# Shaping a nanobody for an IPT/TIG domain protein

A lone tryptophan closes the target's chain, next to a stretch rich in greasy side chains. What should a binder offer such a site? The target is an IPT/TIG domain-containing protein from Bacteroidota, and the binder is a nanobody. Every structure and effect here comes from computation, with nothing measured by experiment.

Target: MKKTLLLALAGIVFSCSKNDTPAPNPDPGVPGNPVTLRISSVSPEIGDPSATITITGTGFNLNAAANEVKAGNYTAAVKTASATTLVVTLPADMEGGLYDIIVKANNKVATSEDAFLCMRW

Starting nanobody: QVQLVESGGGLVQAGGSLRLSCAASGSIDSVEYAGWYRQAPGKQRELVAAILFGDRISYADSVKGRFTLSRDNAKNTVYLQMNSLKPEDTAVYYCNVKHGRHYWGQGTQVTVSS

In silico complex, binder last:
Amino acid sequence: MKKTLLLALAGIVFSCSKNDTPAPNPDPGVPGNPVTLRISSVSPEIGDPSATITITGTGFNLNAAANEVKAGNYTAAVKTASATTLVVTLPADMEGGLYDIIVKANNKVATSEDAFLCMRW
Amino acid sequence: QVQLVESGGGLVQAGGSLRLSCAASGSIDSVEYAGWYRQAPGKQRELVAAILFGDRISYADSVKGRFTLSRDNAKNTVYLQMNSLKPEDTAVYYCNVKHGRHYWGQGTQVTVSS
């Protein structure tokens, strides 16, 4: 008797839930593997020198010191890190201007163009 | 969506003055930021002066005391009064507005002869 096949068929009828990973990320990275390094937002988008900003994205290193973050040519200090969030402090000597935010992590580079406006008061 | 039209550039002798205007195609009351940038040949675009929501004004150190930024919300216009002009102020001046995204004007040339 092949009763096990009938049970498997019934399971198929109910399962839209077989081991599906929710992966509708517009990131062109490899499905089911480590996500691609991406920047999705920077907040606040306007601030002063020494501002603390939050970078949201994917593929960041969990070790804060293993992420390199720049605003243009200025290096930001990474305070905390997760796979999706970096909290960084901009340098106090940063000139006023509109800067790309650049994250280097896990031998990959991501850039958010015109991401942060630095105001000097 | 937002159109910016700069005017008021030109040729002026050192020590002279110019007033730049940036007219926006809509209310500037609710913008996050409005301001002026400049770009000299061979240099990167730099912030000159800006006004944030809540009327906080910032100036580049090189222009403090010489340049004054103001706005007229009824005319949807941002002004840059440039006094005591120096040859190093020679650049193309761009108006920029942030309303969700950044919008830029086409630029107006300022040339300061020595």

Numbering runs sequentially along each chain, not by an antibody scheme. The starting nanobody has no reliable modelled placement on the target. Each design alters the nanobody and is compared with the best so far, the working design.

## A50T

What does A50T do in CDR2?

Prediction: It is expected to enhance affinity. A credible complex appears, with T50 against the target's M119, perhaps because threonine reaches a little further than alanine. T50 joins the working design.

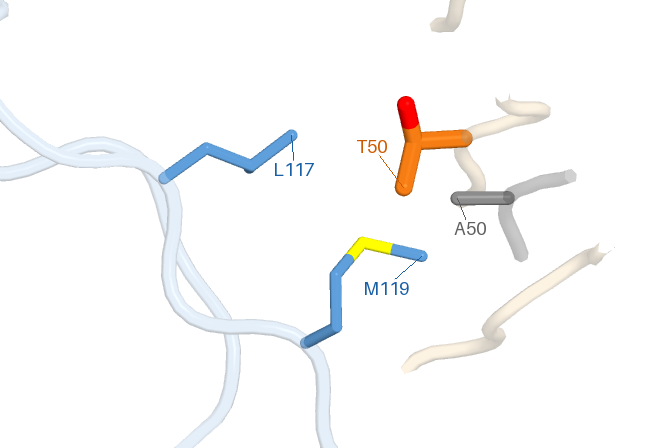
A50T near the target's L117 and M119, with the old side chain gray, the new one orange and target residues blue. Throughout, dashed lines are the polar contacts of just the one model drawn; some don't hold up in repeat predictions, and the text doesn't count them.

## Y33F

Does CDR1 tolerate Y33F?

Prediction: The swap is expected to reduce affinity sharply. Y33 rests on the target's I46 and L117, and without its hydroxyl the model cannot place the binder reliably. Those greasy contacts do not explain the loss.

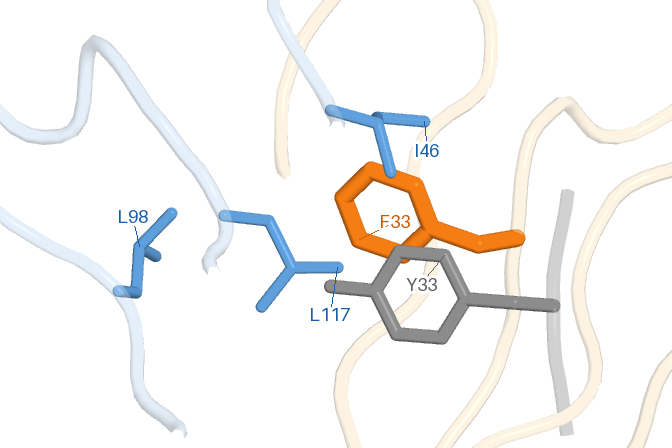
Y33F with the target's I46, L98 and L117.

## H102N

How does H102N fare in CDR3?

Prediction: This swap should be helpful. Asparagine gives up histidine's contact with the target's L98 but still touches D114 and hydrogen-bonds to its backbone. The binder's Y37 now meets the target's G97, and its W104 meets D114, suggesting that the smaller residue lets the framework settle closer. We keep N102.

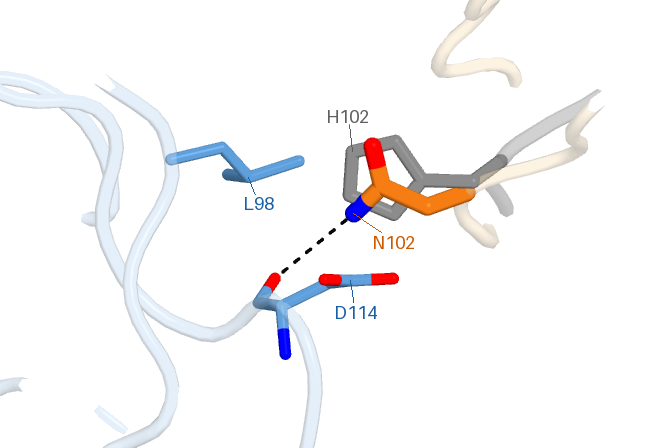
H102N with the target's L98 and D114.

## N102Y

What about N102Y?

Prediction: A large drop in affinity is expected. N102 hydrogen-bonds to the backbone of the target's D114, whereas tyrosine yields no dependable complex. Its ring may be too large here.

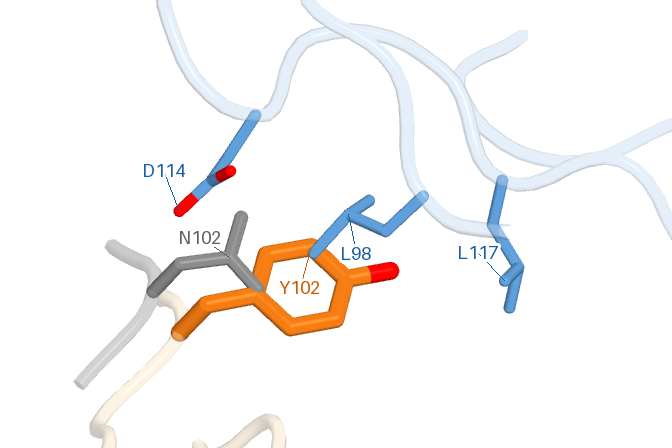
N102Y with the target's L98, D114 and L117.

## Y33N

What follows from Y33N?

Prediction: It is predicted to be very harmful, leaving the binding mode uncertain. A short amide probably cannot replace the ring that covers the target's I46 and L117.

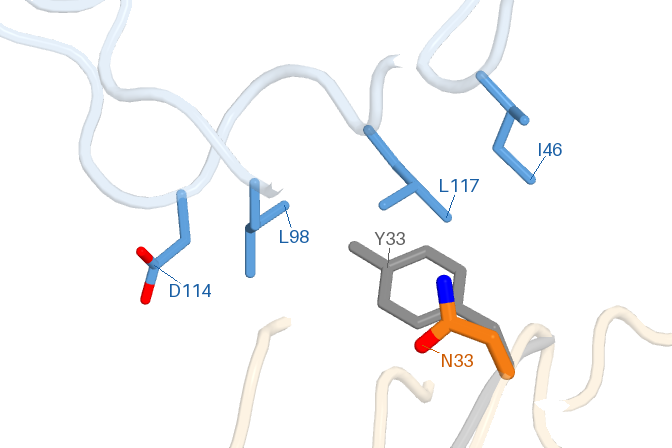
Y33N laid onto the earlier design's pose, with the target's I46, L98 and L117.

## Y33W, T50F and R56T

How do Y33W, T50F and R56T fare together?

Prediction: The trio is expected to reduce affinity greatly. Beforehand, Y33 touches the target's I46 and L117, T50 its M119, and R56 its W121. Afterwards no placement is trustworthy. Two larger rings might crowd the interface, but we cannot single out a swap.

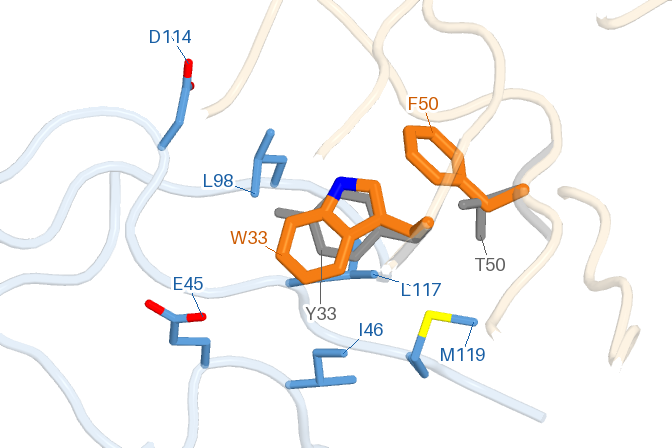
Y33W and T50F laid onto the earlier design's pose, with the target's I46, L117 and M119.

## L52M, I57F and N96F

And L52M and I57F in CDR2, with N96F in CDR3?

Prediction: This combination is predicted to be very harmful. L52 lies against the target's M119 and W121, while I57 only grazes W121 and N96 only grazes L98. Adding greasy bulk leaves no convincing complex, and this design alone cannot apportion the blame.

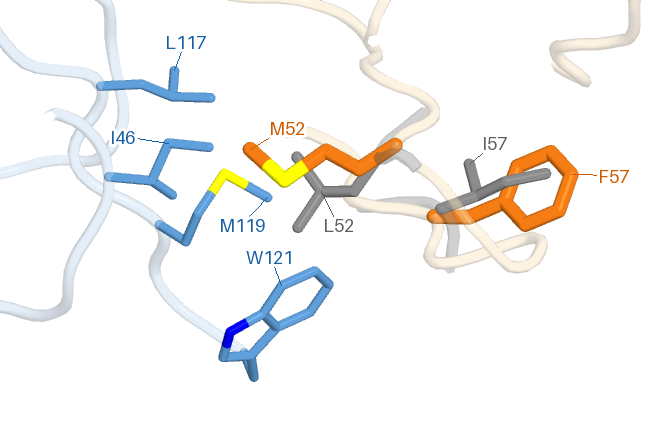
L52M and I57F laid onto the earlier design's pose, with the target's I46, M119 and W121.

## T50I

What does the more hydrophobic T50I bring?

Prediction: Affinity is expected to fall. Isoleucine reaches the target's L117 and W121 as well as M119, but the binder's L47 loses the target's G96. A local gain may come at the cost of the framework's fit.

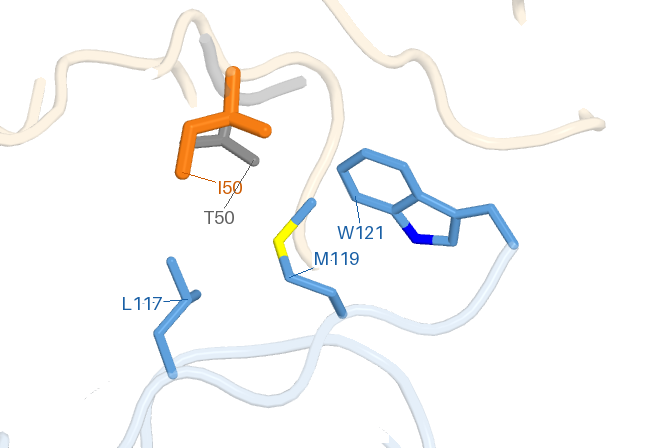
T50I with the target's L117, M119 and W121.

## T50K

How does T50K compare?

Prediction: Lysine is predicted to be very harmful, and the complex becomes uncertain. Where threonine touches the target's M119, a long, charged side chain probably suits neither the space nor the chemistry.

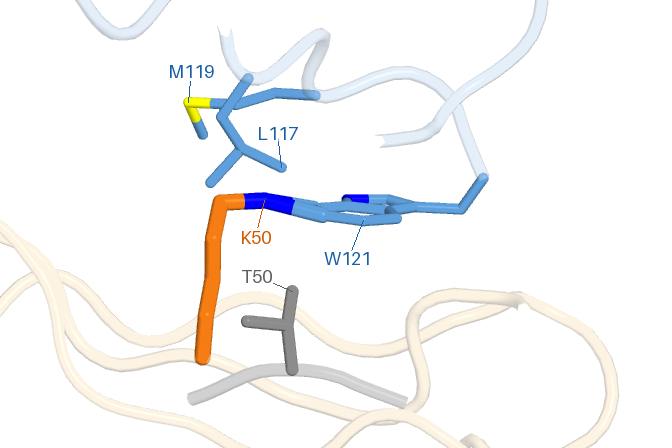
T50K with the target's L117, M119 and W121.

## N96F

What does N96F do alone?

Prediction: It is expected to reduce affinity sharply. Asparagine only brushes the target's L98, yet phenylalanine leaves no reliable placement, perhaps through crowding or a changed CDR3 shape. This swap could account for the earlier result with L52M and I57F, whose own effects remain unknown.

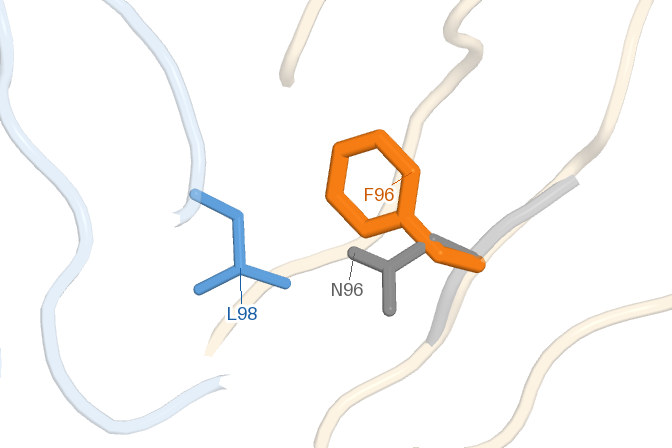
N96F laid onto the earlier design's pose, with the target's L98.

## Y33D, R56A and S58I

What happens with Y33D, R56A and S58I?

Prediction: Together they are expected to be very harmful. The original residues cover the target's I46 and L117 (Y33), W121 (R56), and M119 and W121 (S58), while the variant has no credible binding mode. A charge replacing the ring is a plausible cause, though it is not tested alone.

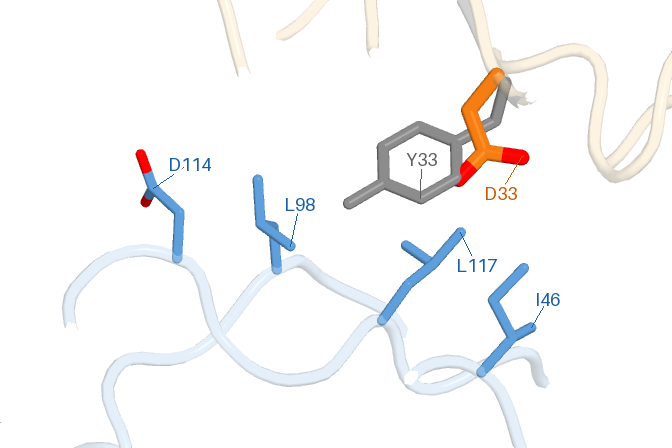
Y33D laid onto the earlier design's pose, with the target's I46, L98 and L117.

## Y33V

Can Y33V serve at this position?

Prediction: Valine is expected to reduce affinity greatly, with no dependable complex. Although greasy, it is probably too short to span the target's I46 and L117 as tyrosine does.

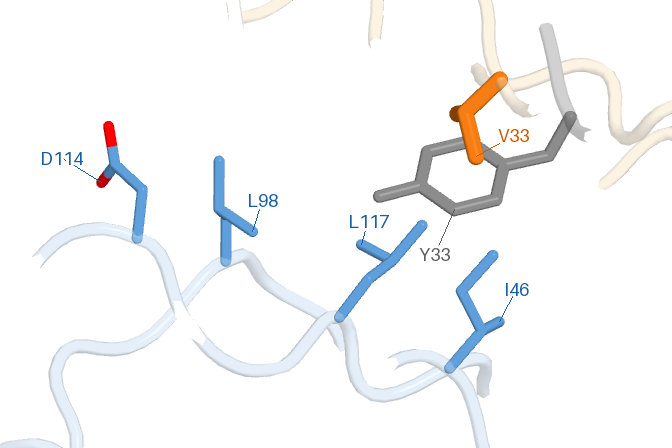
Y33V with the target's I46, L98 and L117.

## N102F

Where does N102F take us?

Prediction: This swap is predicted to be very harmful. Phenylalanine cannot copy asparagine's polar chemistry beside the target's D114, and the placement becomes unreliable. Since tyrosine fares similarly and histidine trails asparagine, the position seems to favor a compact polar residue.

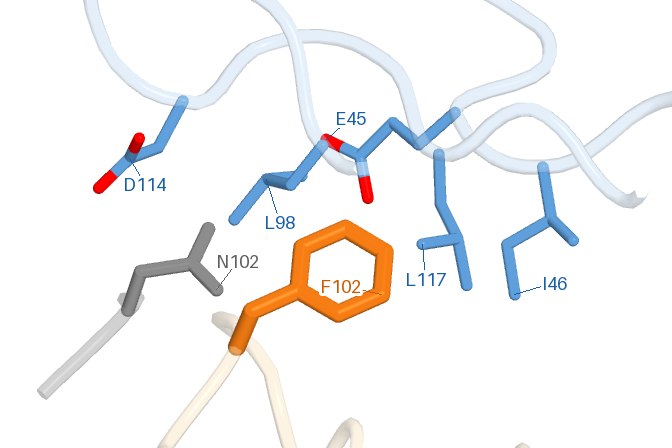
N102F with the target's L98, D114 and L117.

## S58D

What comes of S58D in CDR2?

Prediction: It is expected to enhance affinity. Serine touches the target's M119 and W121. Aspartate keeps M119, trades W121 for R120 and hydrogen-bonds to the R120 backbone. That bond may explain the gain, possibly aided by the nearby positive charge. D58 enters the working design.

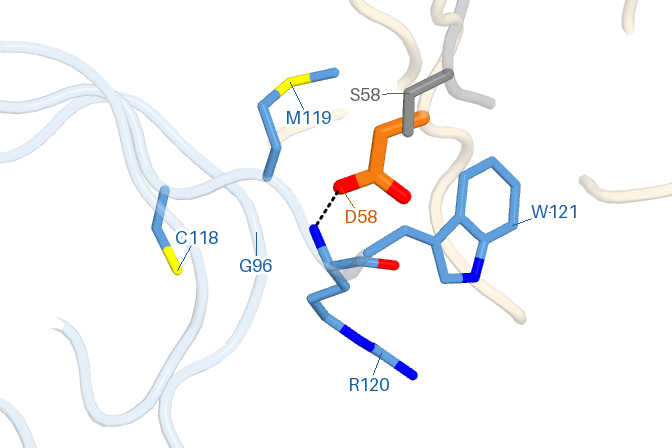
S58D with the target's M119, R120 and W121.

## G100E

Does G100E matter in CDR3?

Prediction: It is predicted to be harmless, with no clear gain. Neither residue makes a lasting contact with the target, and G100 stays.

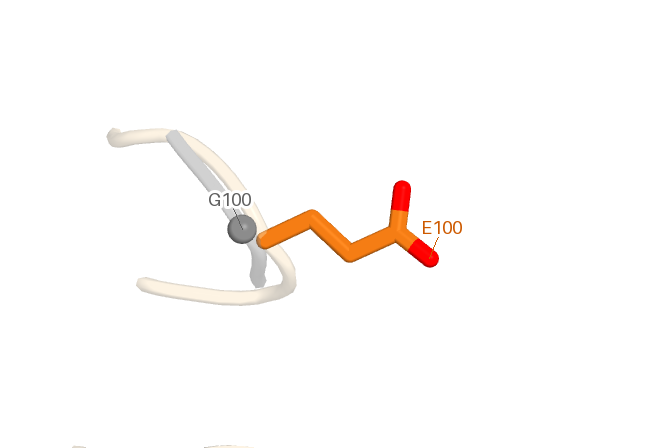
G100E, with no target residue close enough to draw.

## D29A

What of D29A in CDR1?

Prediction: Affinity is expected to stay about the same. Neither aspartate nor alanine steadily engages the target, so the charge seems unimportant. D29 stays.

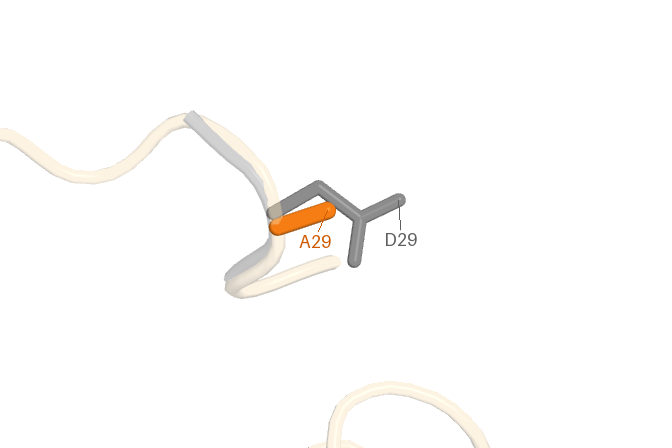
D29A, with no target residue near enough to show.

## T50A, F53S and G54D

How does CDR2 respond to T50A, F53S and G54D?

Prediction: The set is predicted to be helpful. T50, by now touching the target's L117 and M119, gives way to an alanine that keeps only M119. Positions 53 and 54 make no steady contact before or after, and the binder's Y37 loses a hydrogen bond to the target's L98 backbone. These contacts do not explain the gain, and no single swap earns the credit. All three carry forward.

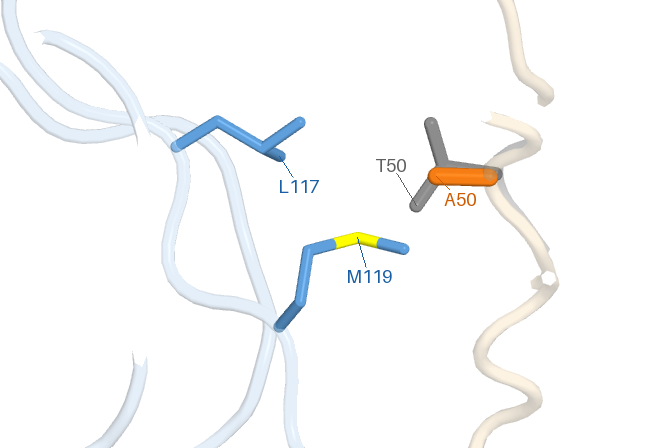
T50A with the target's L117 and M119.

## Y33F in the updated background

What does Y33F do in this working design?

Prediction: It is expected to reduce affinity, though less severely than before. Both rings contact the target's I46, L98 and L117. The binder's R45 gains a hydrogen bond to the L98 backbone, while its Y37 loses the target's G97. The hydroxyl may help seat the binder, but the contacts give no clear reason. Y33 stays.

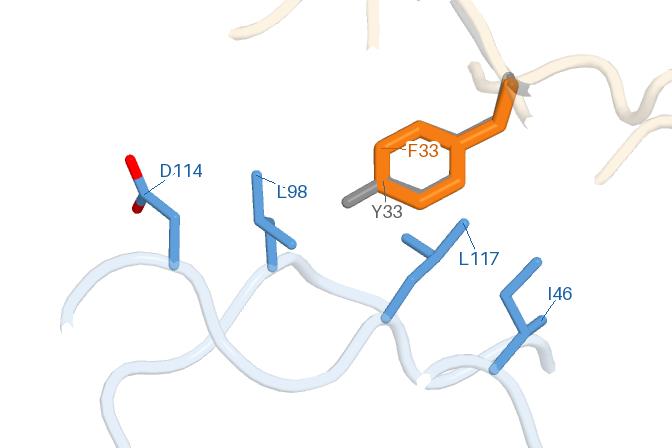
Y33F with the target's I46, L98 and L117.

## What this target wants

The best design carries F53S, G54D, S58D and H102N, with position 50 back at alanine. Its modelled interface is confident, and it is predicted to bind far better than the start.

Final nanobody: QVQLVESGGGLVQAGGSLRLSCAASGSIDSVEYAGWYRQAPGKQRELVAAILSDDRIDYADSVKGRFTLSRDNAKNTVYLQMNSLKPEDTAVYYCNVKHGRNYWGQGTQVTVSS

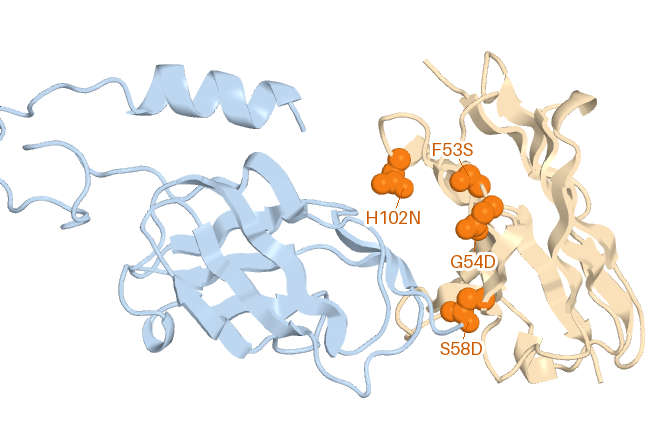
The final complex, with the target pale blue, the binder pale orange and side chains that differ from the start as orange spheres.

The predictions favor covering the target's greasy patch with closely fitted side chains. The binder needs tyrosine at 33 against I46, L98 and L117, and a small residue at 50 against M119. Its L52 and R56 rest on the target's W121, while its framework residues Y37, L47 and W104 cover the target's G96 to L98.

Around that patch, the predictions favor compact polar residues that bond to the target's backbone: the binder's D58 to R120 and its N102 to D114. Salt bridges also link the binder's R45, D61 and K98 to the target's D114, R120 and E45, respectively, though no swap tests them.

The predictions argue against replacing Y33, putting a bulky or positively charged residue at 50, or placing a large aromatic ring at 96 or 102.